# A minibinder against a lanthionine synthetase C-like protein

Target, a lanthionine synthetase C-like protein or one domain of it: MKELNWIYTLKDEVLDFLEHQKSKKVKGYYKYSYSGDLYDDSIHWNVGSSVFALKIYYTLGVSKNREIEEVANYIKSFYHKDSQIYDDFIFKKGFARNLLSSIKHKNFANLFNEQYKRAETRQSYSALMLYDELPKKINIDIPKDENEIDTYLSNLNWYEPWGAGSHFSHLMFFYRLAKKVNLITDEEFESLTRYAINWIDKLRHPDDGGWYKGKQSDRFIVNGAMKIITGLIAVDKVTFDYAKELVDTCLKATNDEHACDNFNIILVLNYASKLLGRDYRQNEIEKFALDRLVKYKAHYKKEEGGFSFFPFNANERYYGAKITRGLNEADIHGTVLFLWGIAIVSQILGIDNELGFKEFRT

Starting binder, 77 residues: MNFRGKELDTEEILEELEESVDDFDFSEEEQEDAQDIIDIFRNGTPDEVAEALYDFLDYYREKYGDEVFKNSIYYER

The site centers on a helical stretch of the target whose hydrophobic residues include Phe91, Phe95, Ala96, Leu99, Leu100, Ile103, Phe108 and Phe112. Basic residues, among them Lys92, Lys93, Arg97, Lys104 and Lys106, line this patch. The binder meets it with two strands, three helices and a C-terminal loop, or tail. All structures and binding effects here are computed, and none has been measured.

Each mutant is made from, and compared with, the working design, meaning the best one so far.

## The second strand and third helix

Lys6 to Val comes out ahead in the prediction. In the binder's second strand, the lysine lies against target Phe91; valine keeps that contact and also reaches Lys92. Valine suits a strand, and removing a positive charge near a target lysine may help as well. This mutant becomes the working design.

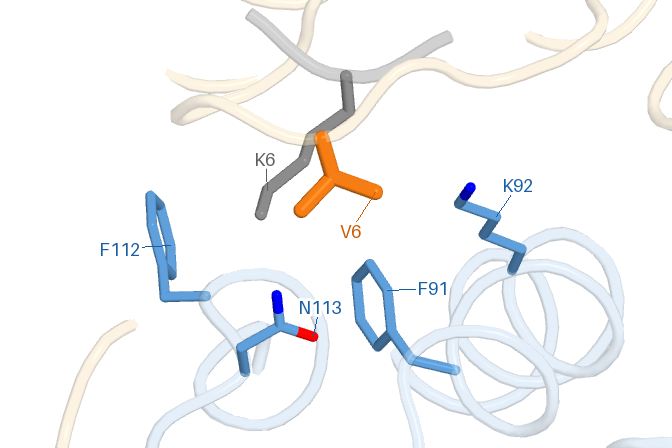
Lys6 to Val, with the old side chain gray, the new one orange, and target Phe91, Lys92, Phe112 and Asn113 blue. Throughout, dashed lines are the polar contacts of just the one model drawn; a bond that most other predictions lack is treated as absent in the text.

Phe56 to Leu leaves predicted binding about level. This third-helix position touches target Phe108 before the replacement, and both Phe108 and Ile103 after it, so an aliphatic side chain seems to serve as well as a ring. In the tail, binder Ile73 loses a backbone hydrogen bond to target Gln115. Phe56 stays.

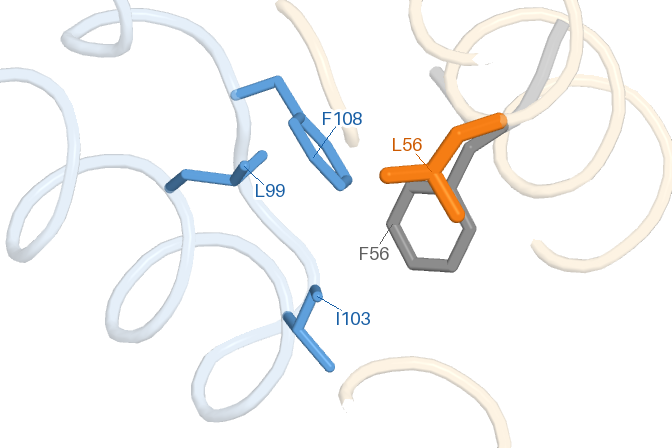
Phe56 to Leu, with target Leu99, Ile103 and Phe108.

Tyr64 to Phe is predicted to be tolerated, without a gain. Either ring rests against target Lys106 from the third helix, suggesting that the hydroxyl adds little. The tail gains contacts with target Asn107 and Tyr319 and loses the bond to Gln115. The replacement is set aside.

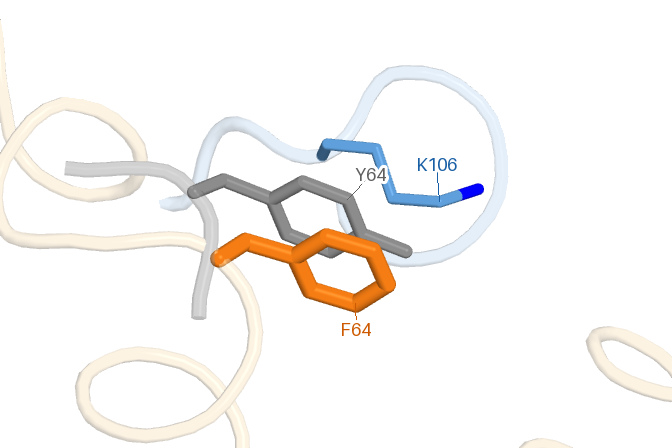
Tyr64 to Phe, with target Lys106.

## The first two helices and the tail

Glu16 to Phe gives a poorer predicted binder. In the first helix, the glutamate touches target Ala96 and forms a salt bridge with Arg317. Phenylalanine instead meets Phe89, Lys92 and Lys93, and the binder shifts: its Leu8 leaves target Lys92, its Ile13 leaves Ala96, and nearby salt bridges change partners. The bulky ring may unsettle the seating of the helix, so Glu16 is retained.

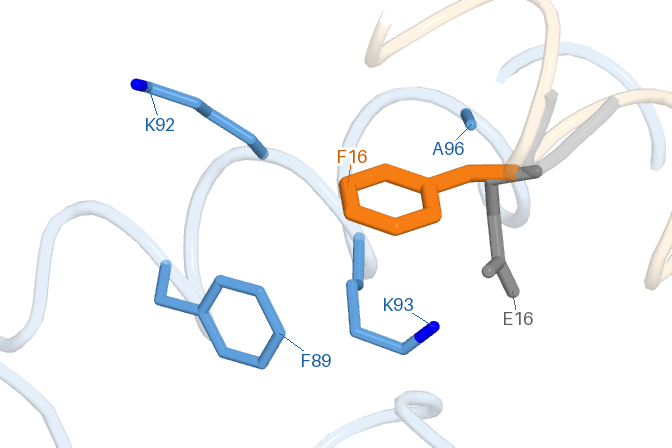
Glu16 to Phe, with the old binder overlaid on the new pose and target Phe89, Lys92, Lys93 and Ala96.

Glu76 to Thr makes little difference to computed binding. The glutamate only grazes target Cys260, and threonine only grazes Tyr319. This tail position appears to have little grip to lose, and the working design is unchanged.

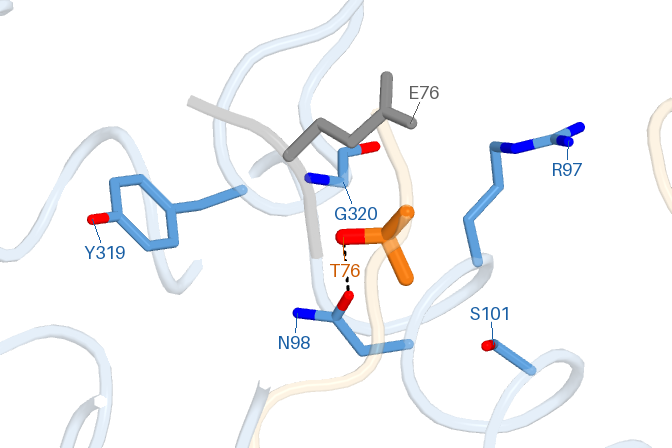
Glu76 to Thr, with the old binder overlaid on the new pose and target Arg97, Asn98, Ser101, Tyr319 and Gly320.

With Ile37 to Val, predicted binding holds steady. Both side chains reach from the second helix to target Leu99, so the extra carbon of isoleucine seems dispensable. Valine is not adopted.

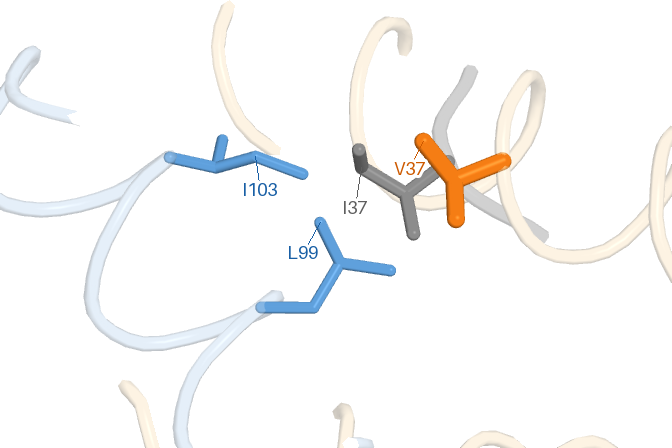
Ile37 to Val, with target Leu99 and Ile103.

Arg77 to Met also finishes about even in the prediction. The binder's terminal arginine makes a salt bridge with target Glu120, a hydrogen bond with Tyr319 and a contact with Gln123, whereas methionine merely brushes Tyr319. Polar contacts at a flexible chain end may be worth less than they appear. Arg77 remains.

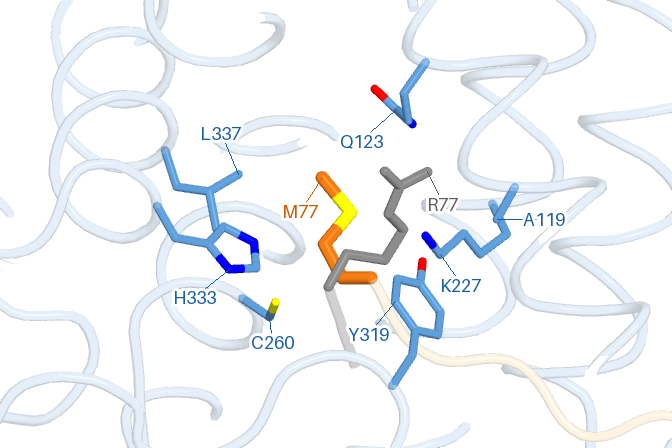
Arg77 to Met, with target residues including Gln123, Cys260 and Tyr319.

Tyr75 to Arg is neutral in the prediction. The tyrosine lies against target Ser101, while arginine settles by Trp162 and Phe220. Binder Lys70 loses its contacts with target Asn107 and Asn155. The tail seems able to exchange partners at little net cost, and the mutant is not carried forward.

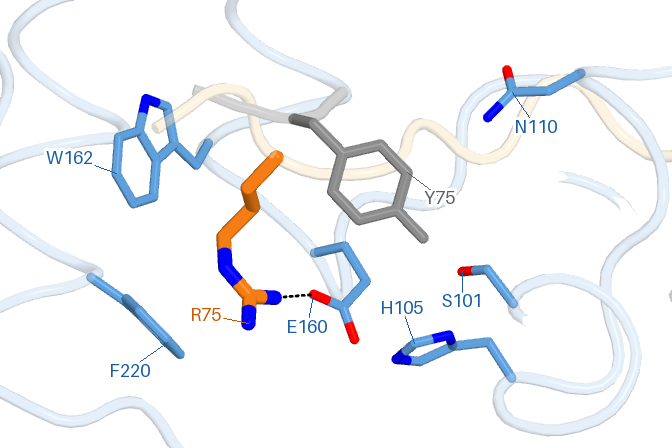
Tyr75 to Arg, with target residues including Ser101, Trp162 and Phe220.

When Leu17 to His, Ser72 to Gln and Arg77 to Glu are combined, computed binding goes down. In the first helix, histidine keeps leucine's contact with target Leu100 but loses Ala96. In the tail, Gln72 trades serine's contact with target Asn157 for glancing ones, and Glu77 has no stable partner. A polar ring on the hydrophobic patch is a plausible cause, but the three effects cannot be separated. None of the replacements is kept.

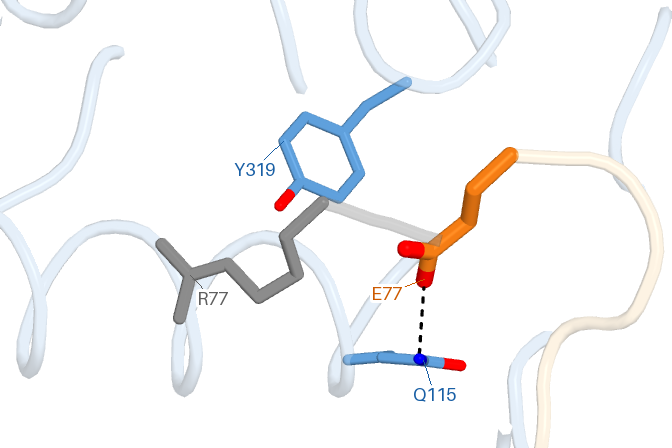
Arg77 to Glu, with the old binder overlaid on the new pose and target Gln115 and Tyr319.

## The hydrophobic patch and its rim

Ser20 to Asp, Ser27 to Glu and Asp33 to Ser together leave the prediction much as it was. In the first helix, Asp20 replaces a hydrogen bond to target Arg97 with salt bridges to Arg97 and Arg317. Binder Glu16 loses its own bridge to Arg317, so the gain may be partly an exchange. Loop residue 27 goes from no steady contact to skimming target Lys104, and second-helix residue 33 stays at the fringe of Ile103. The working design stands.

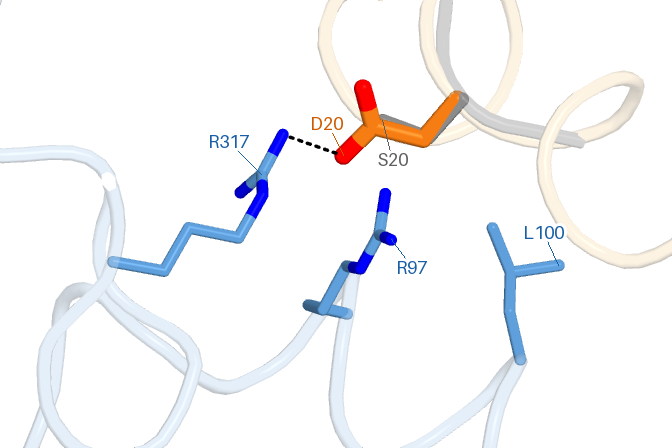
Ser20 to Asp, with target Arg97, Leu100 and Arg317.

Ile13 to Val, Asp33 to Ile and Tyr60 to Phe, one in each helix, are jointly predicted to be tolerated. Val13 still covers target Phe95 and Ala96, and Ile33 makes fuller contact with Ile103 than aspartate does. Phe60 keeps Phe108 but gives up Lys106, while binder Leu53 loses target Leu99. Small gains and losses may cancel, and the set is not adopted.

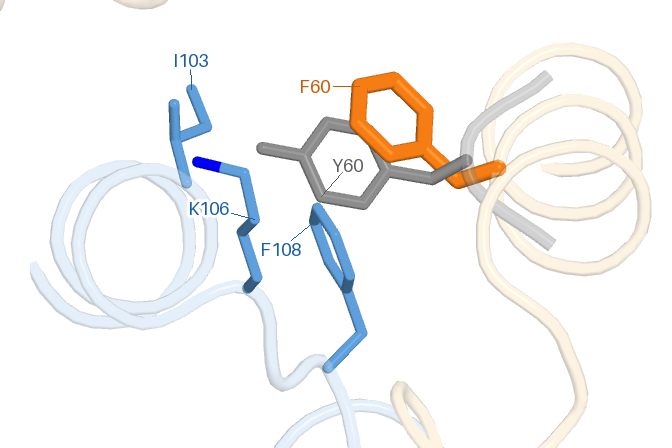
Tyr60 to Phe, with target Ile103, Lys106 and Phe108.

For Leu8 to Ala, predicted binding is weaker. Leucine extends from the second strand to target Lys92 and Phe95, but alanine holds neither. With no other contact changing, the lost hydrophobic coverage is the likely explanation. Leu8 is kept.

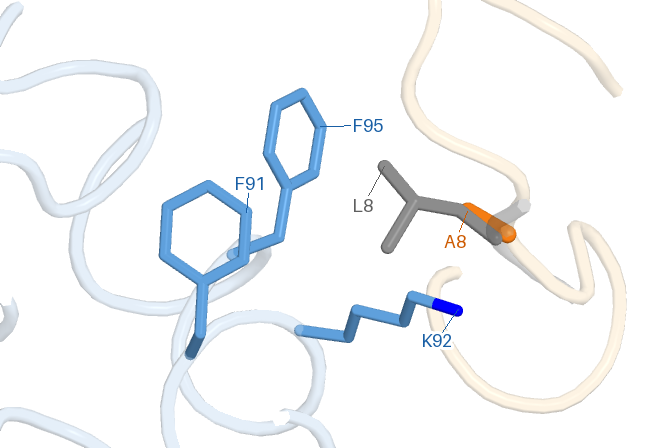
Leu8 to Ala, with target Phe91, Lys92 and Phe95.

## The third helix and the loops

Leu57 to Ala, Ile73 to Ser and Glu76 to Asp come out far ahead in the prediction. In the third helix, leucine touches target Phe108 and Leu111, whereas alanine touches Phe108 and Phe112. Ser73 gives up isoleucine's contacts with target His105, Asn107 and Gln115 for faint ones around Trp162, and Asp76 has no lasting partner. Elsewhere, binder Phe3 gains target Phe91, Leu17 gains Leu99, and Glu67 gains a backbone hydrogen bond to Asn107. A smaller residue 57 may let the binder sit closer, or the altered tail may fit more easily; no mutant isolates either effect. All three replacements enter the working design.

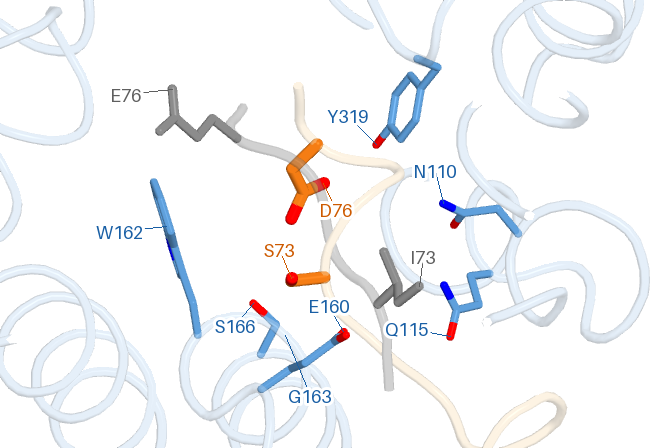
Ile73 to Ser and Glu76 to Asp, with target residues including Gln115, Glu160, Trp162 and Tyr319.

Arg4 to Ser, Phe69 to Ala and Tyr75 to Phe, all in loops, are together predicted to be severely damaging. Arginine lies against target Phe112, hydrogen-bonds to its backbone and forms a salt bridge with Glu114; serine only touches Glu114 and makes a backbone hydrogen bond to Lys117. Ala69 loses the ring's contacts with target Phe108 and Phe112, along with a backbone hydrogen bond to Asn113. Residue 75 slips from target Asn110 and Tyr319 to slight contacts with His258 and Tyr319.

The pose shifts, and binder Glu67 and Val68 lose their backbone hydrogen bonds to target Asn107 and Phe108. Since position 75 earlier accepts arginine, the losses around Phe108 and Phe112 are the likelier cause, though this is untested. The mutant is dropped.

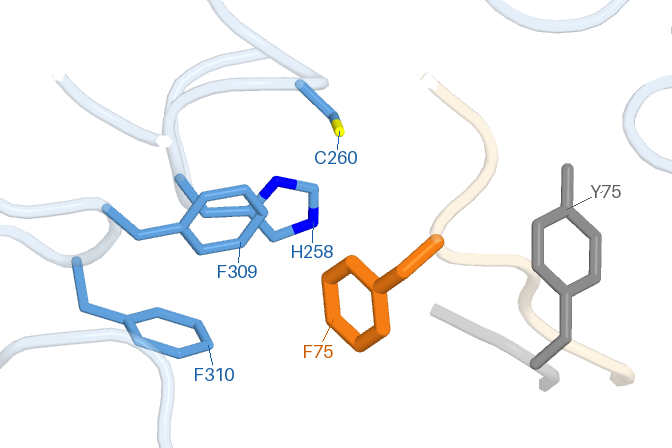
Tyr75 to Phe, with the old binder overlaid on the new pose and target His258, Cys260, Phe309 and Phe310.

## What the target wants

The best design carries Lys6 to Val, Leu57 to Ala, Ile73 to Ser and Glu76 to Asp. It is a far better predicted binder than the start, with a confidently modelled interface.

Final binder: MNFRGVELDTEEILEELEESVDDFDFSEEEQEDAQDIIDIFRNGTPDEVAEALYDFADYYREKYGDEVFKNSSYYDR

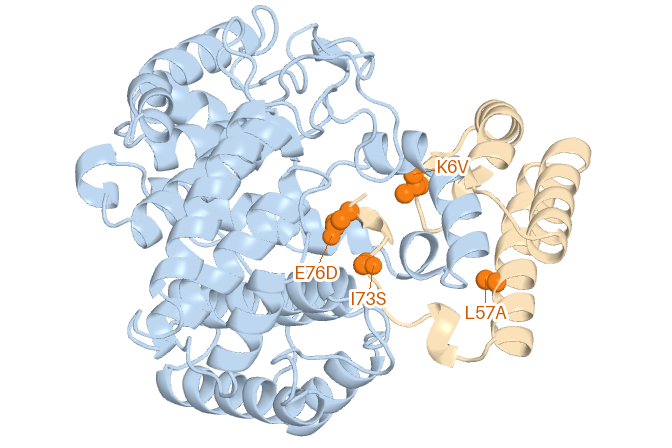
The final complex, with the target pale blue, the binder pale orange and the side chains that differ from the start as orange spheres.

The predictions favor hydrophobic coverage of the target's helical patch. Single replacements support valine over lysine at binder position 6 and leucine over alanine at 8, beside target Phe91, Lys92 and Phe95. In the model, binder Ile13, Leu17, Phe24 and Phe26 continue this coverage toward target Leu100 and Ile103, while Phe3, Arg4 and Phe69 surround Phe112. Positions 37, 56 and 64 accept conservative hydrophobic swaps, and alanine at 57 is favored in combination with Ser73 and Asp76.

At the basic rim, binder Glu12, Asp23 and Glu30 supply modelled salt bridges, though a mutant with additional bridges brings no predicted gain. Tail positions 75 to 77 each tolerate a very different side chain. The predictions argue against a bulky ring at 16, trimming Leu8 to alanine, the combination of His17, Gln72 and Glu77, and above all the combined loss of Arg4, Phe69 and Tyr75.